# Mutating a minibinder against a Paenibacillaceae helix-turn-helix protein

The target is a helix-turn-helix conjugative transposon-like domain-containing protein from Paenibacillaceae.

Target sequence: MEAQNDPRVVPDDEFLTLLHRAKQNDPEAVLQLIELYKGDILRVSKYIHSPAEDAVSDIILEFLELIKEQEDQDK

Starting binder: QDAARRILALLEALEELLEEAAESGAGDPAAEARLERRLQMLEQMTENSPIPRAERIRIKILIRIVALVVIRIRRRRRRRRRRRRRRAQ

Computed backbone of the complex, before any changes:
Amino acid sequence: MEAQNDPRVVPDDEFLTLLHRAKQNDPEAVLQLIELYKGDILRVSKYIHSPAEDAVSDIILEFLELIKEQEDQDK
Amino acid sequence: QDAARRILALLEALEELLEEAAESGAGDPAAEARLERRLQMLEQMTENSPIPRAERIRIKILIRIVALVVIRIRRRRRRRRRRRRRRAQ
């Protein structure tokens, strides 16, 4: 059940295409990337001593910032 | 064994230290500093290792997700320090 929630099972070219779409602010691509990391996001949120909703929000914001920082993509 | 598997194994081991730091409750600056150094080391290994581009990005994102606990611990310590300064006035 976690195969769709694991970025490592997505083929490399599919993952890079998804990342490119997310950088163009495609909301479907952003949500799909978040879904791929959902298990890791939930796991880490347990260690943040605040309501889970707030912890997940913080992680999503950092995730979006990281997407914008990627320099080794093809452009 | 490739470089990506090695980095992921080290990150998994780091998560055990993360759990210990989070459970302390008070925030131990020495433990926080150790976590930050190890996370920085993993980032440098990810950038410098012969890893396919997609896999490198997958790992960089995962490292950042784990690093958020350290960021939250630092914010709690800053707020406690500010409260002490205000009371000293």

All structures and binding outcomes here come from computation, not experiment.

## Ala22Ser/Arg72Lys

The predicted effect of Ala22Ser/Arg72Lys on binding is negligible. In the binder's first helix, Ser22 lies against target Tyr47 and forms a backbone hydrogen bond to target His49, as alanine does. In the third helix, Lys72 preserves arginine's contact with target Ile48 and its salt bridge to target Asp58. The starting design remains the parent, the best design so far.

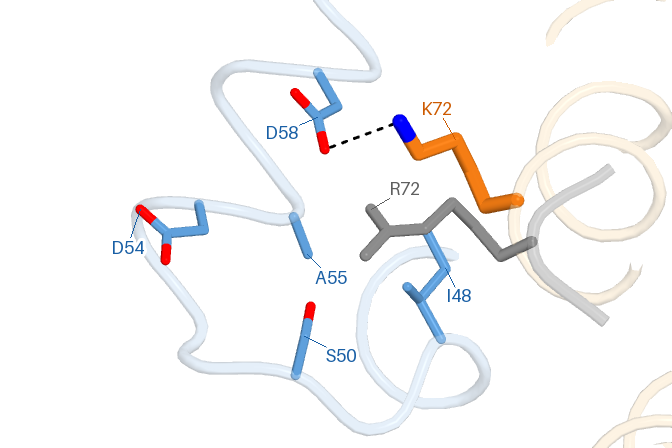
Arg72Lys near target Ile48 and Asp58, with the old side chain gray, the new one orange and target residues blue. Here and below, any dashes link polar atoms that lie close in one sampled model; the discussion ignores those that don't recur across predictions.

## Arg64Gly/Leu68Arg

Given Arg64Gly/Leu68Arg, predicted binding rises. Glycine gives up the third helix's salt bridge to target Glu69 and most of its contact with target Leu66. One turn along, Arg68 loses leucine's contact with target Ile59 but pairs with target Glu62, Glu65 and Glu69. The positive charge seems better placed here, facing an acidic cluster, although neither mutation is tested alone. This variant becomes the parent.

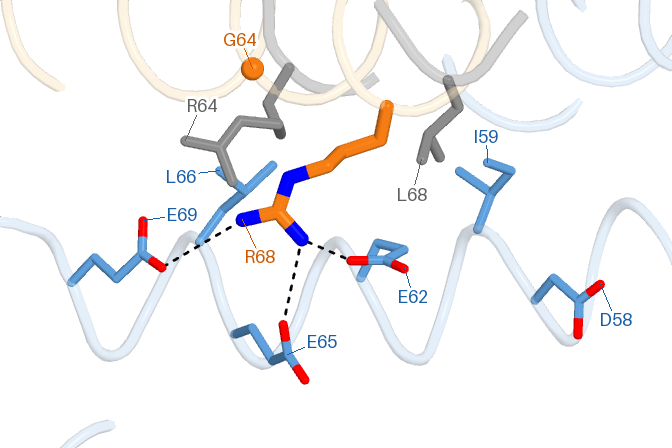
Leu68Arg and Arg64Gly with target Glu62, Glu65, Leu66 and Glu69.

## Glu12Asn/Glu15Met/Ile61Leu/Arg76Pro

This variant is expected to bind about as well as the parent, and is set aside. Leu61 keeps isoleucine's contacts with target Tyr37, Phe63 and Gln70 and also reaches target Leu66 and Ile67. However, Met15 loses touch with target Tyr47, Pro76 abandons target His49 and Ser50, and Asn12 only grazes target Arg43. Gains and losses may cancel.

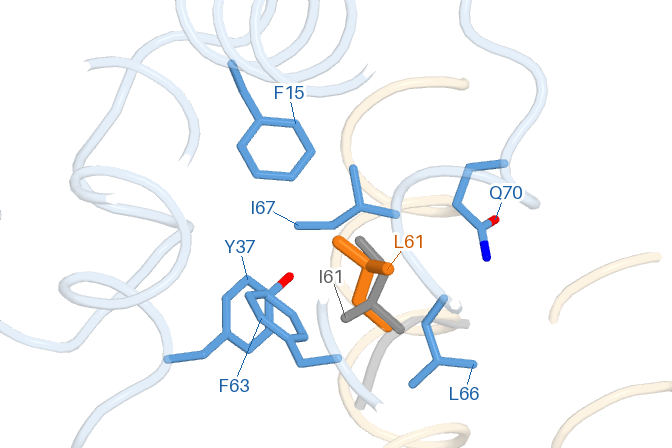
Ile61Leu among target Tyr37, Phe63, Leu66, Ile67 and Gln70.

## Arg58Lys/Ile65Val

With Arg58Lys/Ile65Val, the variant is predicted merely to match the parent, which stays. Like arginine, the binder's Lys58 hydrogen-bonds to the backbone of target Pro7 and Val10 and forms a salt bridge with target Asp12, so either long, positive side chain appears to serve. The smaller Val65 loses target Tyr37 but still meets target Phe63.

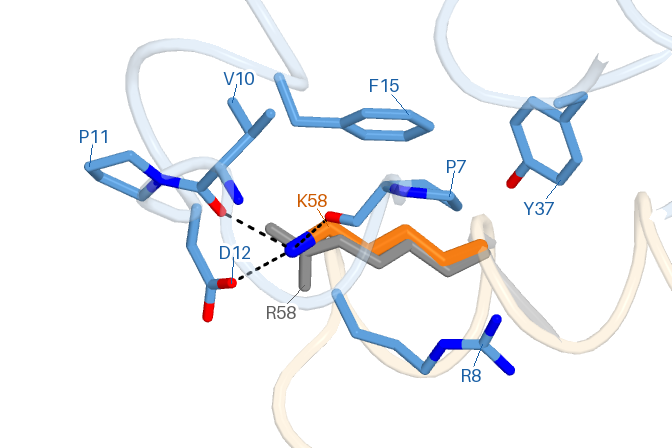
Arg58Lys beside target Pro7, Val10, Asp12 and Phe15.

## Glu12Asn/Glu15Lys

Introduced into the parent, Glu12Asn/Glu15Lys produces no net change in computed binding and is not kept. Binder position 12 has no stable contact before or after. Lys15 loses glutamate's contacts with target Arg43 and Tyr47, and binder Leu18 also lets go of the target. The contacts do not explain why this costs so little.

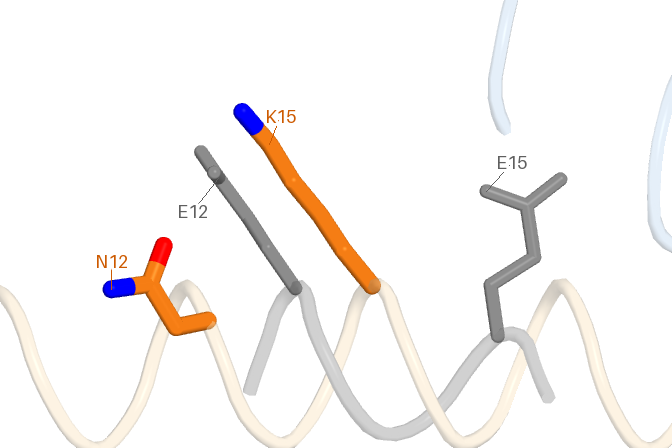
Glu15Lys and Glu12Asn, with the old binder laid onto the new pose and no target residue close enough to draw.

## Glu23Ile/Glu55Lys

With Glu23Ile/Glu55Lys, modelled recognition of the target continues unaltered. Binder position 23 stays off the interface. Lys55 removes a like-charge pairing with target Asp12 but scarcely reaches that residue, so no salt bridge takes its place. The parent is retained.

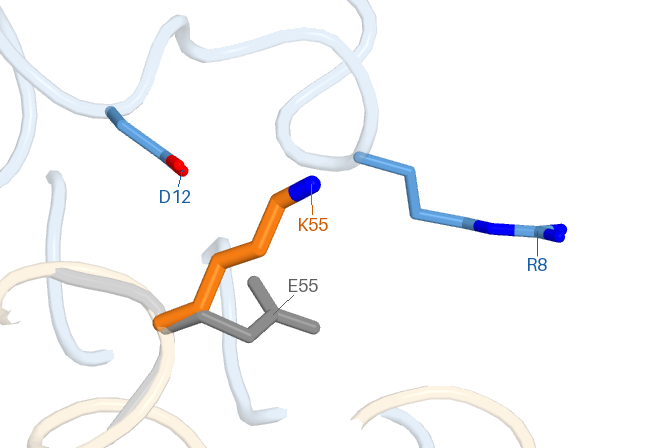
Glu55Lys near target Arg8 and Asp12.

## Ala54His/Ile65Tyr/Ile73Tyr/Arg76Gly

This combination is predicted to be strongly unfavorable and is discarded. In the parent, Ala54 rests against target Asp12 and Leu16, Ile65 against target Tyr37 and Phe63, Ile73 against target Tyr47, and Arg76 against target His49. The variant cannot be placed reliably on the target, so its contacts are unknown. The new rings may crowd the third helix's binding face, but no single mutation can be blamed.

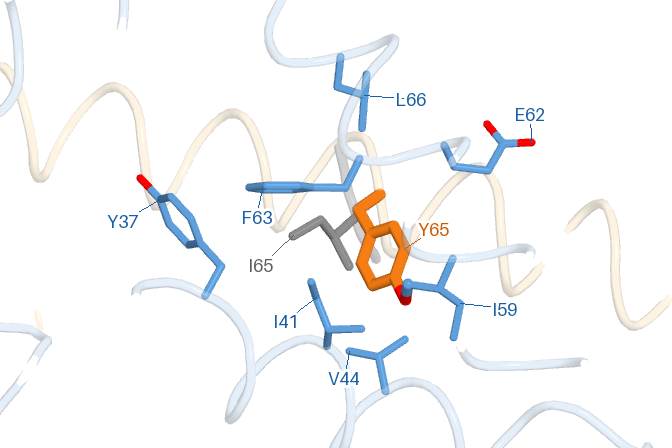
Ile65Tyr with target Tyr37, Ile41, Val44 and Phe63.

## Glu19Val/Arg58Ile

Given Glu19Val/Arg58Ile, predicted binding drops, and the parent stands. Val19 touches target Tyr47 as glutamate does. Ile58 lies against target Phe15 and Tyr37 but loses the salt bridge to target Asp12 and the hydrogen bonds to the backbone of target Pro7 and Val10, and the binder shifts position. Since lysine preserves those bonds without penalty, their loss is the likelier cause.

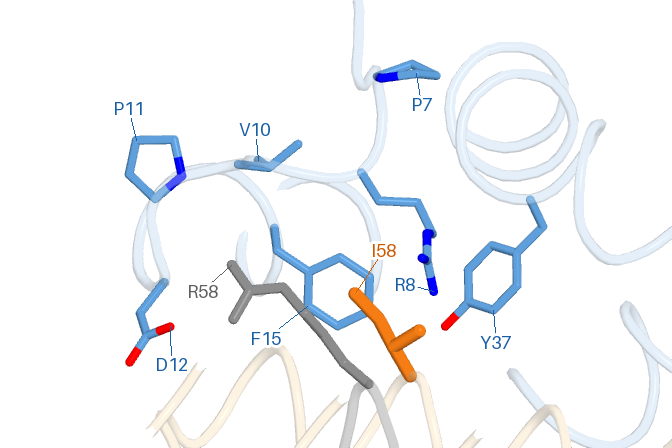
Arg58Ile with target Pro7, Val10, Asp12, Phe15 and Tyr37.

## Ala22Ser/Arg72Lys in the Gly64/Arg68 background

Here the Ala22Ser/Arg72Lys variant is expected to bind better, and it becomes the parent. Ser22 restores a backbone hydrogen bond to target His49 that the previous parent lacks. Lys72 gives up arginine's salt bridge to target Asp58, keeps the one to target Glu62, and adds contact with target Ile59. Binder Glu12 also pairs with target Arg43. The same mutations are neutral in the starting design, so their value seems to depend on the surrounding sequence.

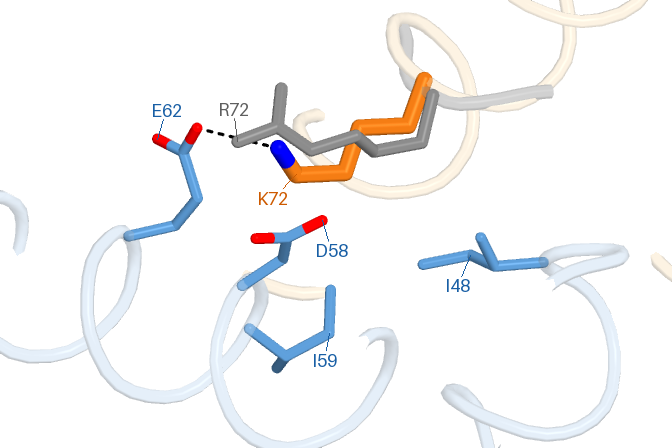
Arg72Lys with target Ile48, Asp58, Ile59 and Glu62.

## Glu12Met/Leu18Tyr

Against Glu12Met/Leu18Tyr, the parent remains the better predicted binder. Met12 cannot form the salt bridge to target Arg43. Tyr18 meets target Arg43 and Val44 instead of Tyr47, and binder Glu15 loses its hold on that same target tyrosine. The larger ring may disturb the seating of the first helix.

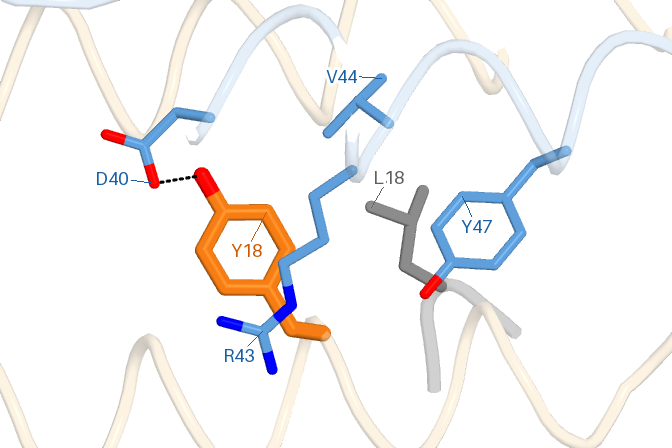
Leu18Tyr near target Arg43, Val44 and Tyr47, with the old binder laid onto the new pose.

## Ile73Ala/Arg76Phe

Introduced into the parent, Ile73Ala/Arg76Phe produces a loss in computed binding and is dropped. Ala73 no longer reaches target Tyr47, while Phe76 trades arginine's contact and hydrogen bond with target His49 for contact with target Ser50. Binder Glu15 also releases target Tyr47. Because the earlier variant with Pro76 gives up His49 without net cost, the thinner packing around target Tyr47 may matter more.

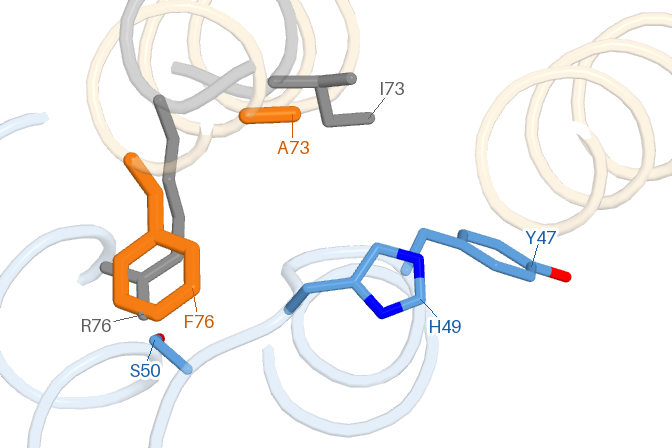
Arg76Phe and Ile73Ala beside target Tyr47, His49 and Ser50.

## Lys60Arg/Ile61Leu/Arg77His/Arg84Ala

With these four mutations, modelled recognition improves, and all are carried forward. Arg60 hydrogen-bonds to target Gln70, which lysine hardly reaches. Leu61 again extends the hydrophobic contact to target Leu66 and Ile67. Binder positions 77 and 84 have no lasting contacts before or after. The changes at 60 and 61 plausibly explain the gain, though neither is isolated and Leu61 has already appeared in a neutral variant.

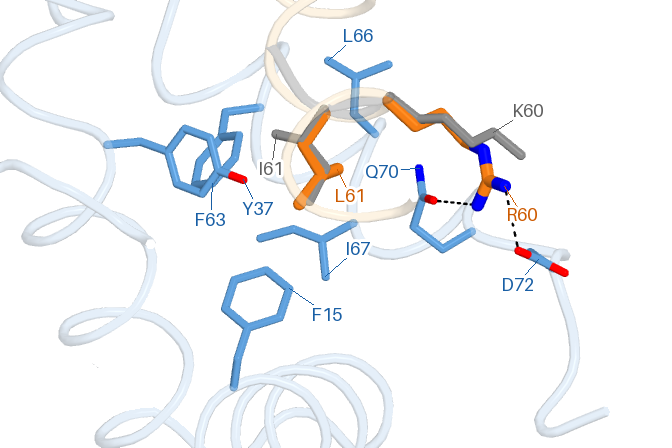
Ile61Leu and Lys60Arg with target Phe63, Leu66, Ile67 and Gln70.

## Gln44Arg/Arg76His

Gln44Arg/Arg76His is predicted to be favorable and gives the next parent. Binder position 44, in the second helix, engages the target with neither side chain. His76 stays against target His49 but loses arginine's hydrogen bonds to it. These contacts do not account for the improvement.

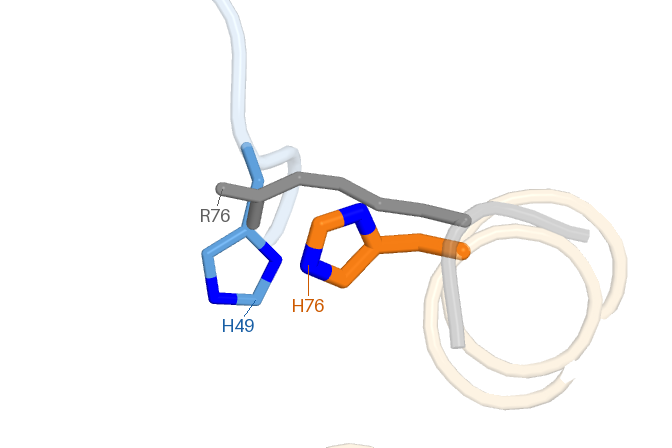
Arg76His beside target His49.

## Ala30Gly/Pro52Ser

Given Ala30Gly/Pro52Ser, predicted binding stays level, and the parent is kept. Binder position 30 remains out of contact. In the loop before the third helix, serine offers a hydrogen bond to target Asp12 that proline cannot. Binder Arg60 meanwhile loses its bond to target Gln70, perhaps offsetting this.

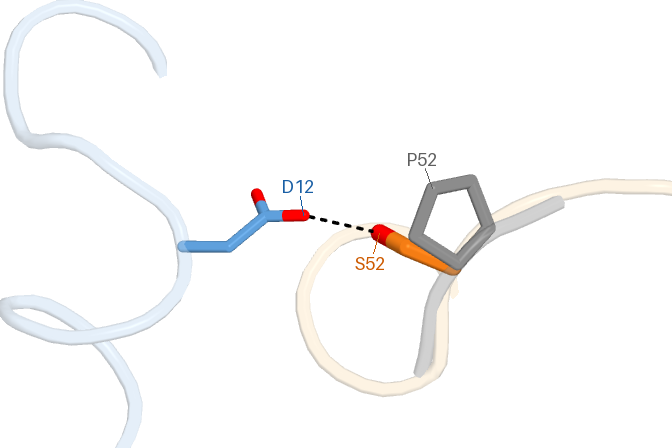
Pro52Ser beside target Asp12.

## Arg60Phe/Leu62Arg

The Arg60Phe/Leu62Arg variant is expected to bind less well and is not adopted. Phe60 cannot hydrogen-bond to target Gln70, although the preceding variant loses that bond without net harm. Where leucine simply rests on target Asp40, Arg62 forms a salt bridge, but also brings positive charge close to target Arg43. That repulsion may undercut the new pairing.

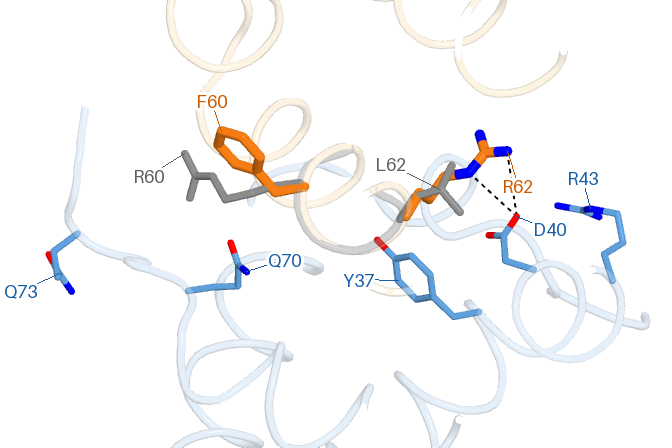
Leu62Arg and Arg60Phe with target Asp40, Arg43 and Gln70.

## Glu15Val/Glu47Asp

With Glu15Val/Glu47Asp, the parent is matched in predicted binding but not replaced. Val15 forfeits the salt bridge to target Arg43 and the hydrogen bond to target Tyr47. Binder Glu12 takes over the pairing with Arg43, and binder Ser22 regains target Tyr47 and His49, which may compensate. Binder position 47 stays clear of the target.

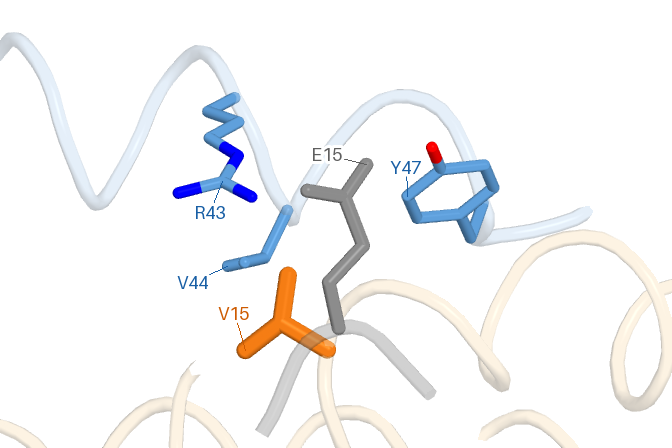
Glu15Val with target Arg43, Val44 and Tyr47.

## Leu18Asp/Arg60Glu

Introduced into the parent, Leu18Asp/Arg60Glu produces a large loss in computed binding and is discarded. Asp18 touches target Tyr47 but loses target Val44, and binder Glu15 and Glu19 lose their interactions with that tyrosine. Glu60 still hydrogen-bonds to target Gln70. Placing a charge on a hydrophobic patch is a likely cause, though reversing the charge at 60, facing an acidic target, may contribute.

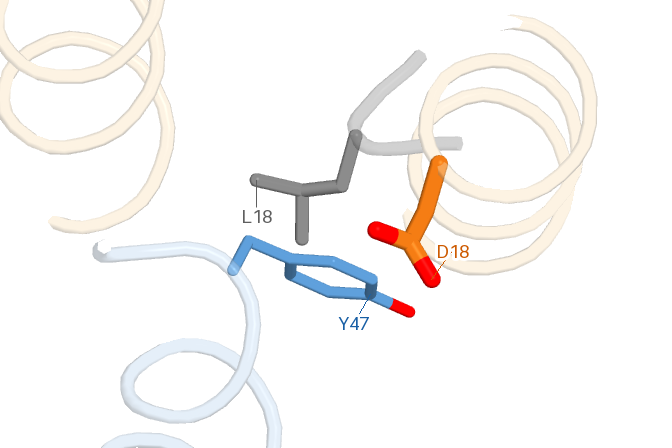
Leu18Asp beside target Tyr47, with the old binder laid onto the new pose.

## Glu15Asp/Leu18Tyr

With Glu15Asp/Leu18Tyr, modelled recognition deteriorates sharply, so the parent stays. The shorter Asp15 keeps the salt bridge to target Arg43 but loses the hydrogen bond to target Tyr47. Tyr18 touches Tyr47 without reaching target Val44, and binder Glu19 disengages. Position 15 tolerates more drastic changes, whereas every variant replacing Leu18 fares worse, which points to the leucine.

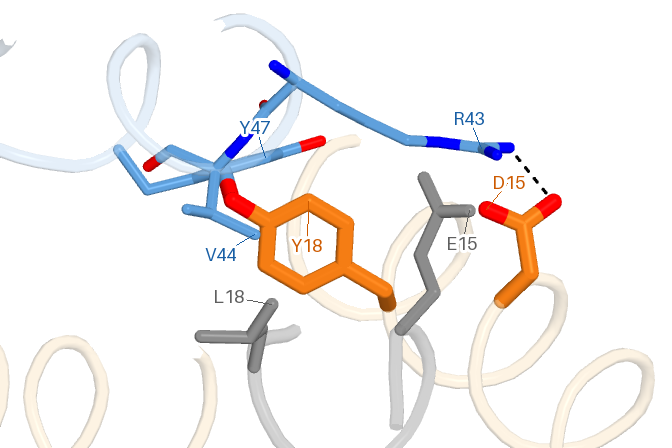
Glu15Asp and Leu18Tyr with target Arg43, Val44 and Tyr47.

## Arg53Ala/Arg58His

Arg53Ala/Arg58His is predicted to be unfavorable and is not kept. Ala53 removes only glancing contacts with target Leu16, Glu71 and Gln73. His58 hydrogen-bonds to target Tyr37 but, like isoleucine, misses target Asp12 and the backbone bonds to target Pro7 and Val10. This again suggests a need for both reach and positive charge.

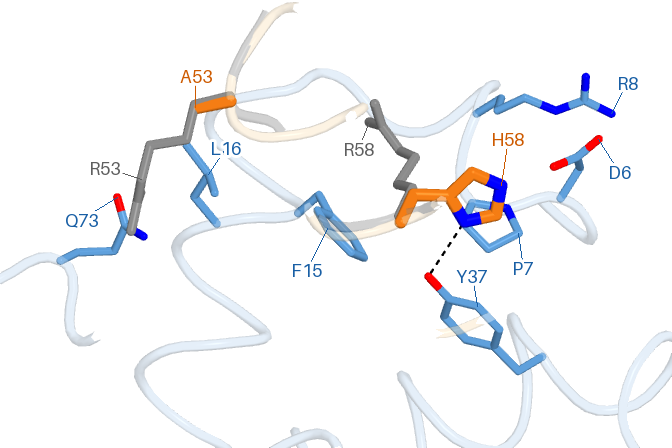
Arg58His and Arg53Ala with target Pro7, Phe15, Leu16, Tyr37 and Gln73.

## The resulting design and what the predictions favor

The best design carries Ala22Ser/Gln44Arg/Lys60Arg/Ile61Leu/Arg64Gly/Leu68Arg/Arg72Lys/Arg76His/Arg77His/Arg84Ala. It is predicted to bind far better than the starting design, with a confidently modelled interface.

Final binder: QDAARRILALLEALEELLEEASESGAGDPAAEARLERRLQMLERMTENSPIPRAERIRIRLLIGIVARVVIKIRRHHRRRRRRARRRAQ

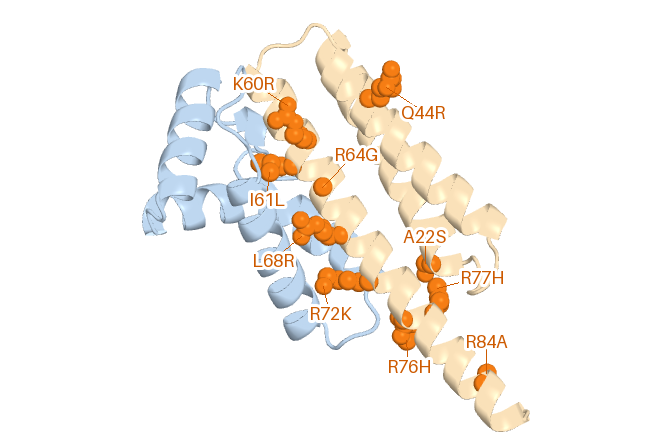
The final complex, with the target pale blue, the binder pale orange and side chains that differ from the start as orange spheres.

The predictions favor a third helix with hydrophobic contacts flanked by positive charges. Binder position 58 suits arginine or lysine, reaching target Asp12 and the nearby backbone. Arg68 and Lys72 answer the acidic cluster around target Glu62. Between them, aliphatic side chains at binder positions 61, 65 and 69 cover target Tyr37, Val44, Ile48, Phe63, Leu66 and Ile67. Binder Arg60 adds a hydrogen bond to target Gln70, though that bond does not appear essential.

Around target Val44 and Tyr47, the predictions favor medium-sized hydrophobic residues, namely binder Leu18 and Ile73, while binder position 15 is comparatively forgiving. They disfavor tyrosine or aspartate at 18, shorter uncharged side chains at 58, and several bulky rings added together along the third helix. More tentatively, they argue against alanine at 73, phenylalanine or glutamate at 60, and a positive charge at 62, next to target Arg43.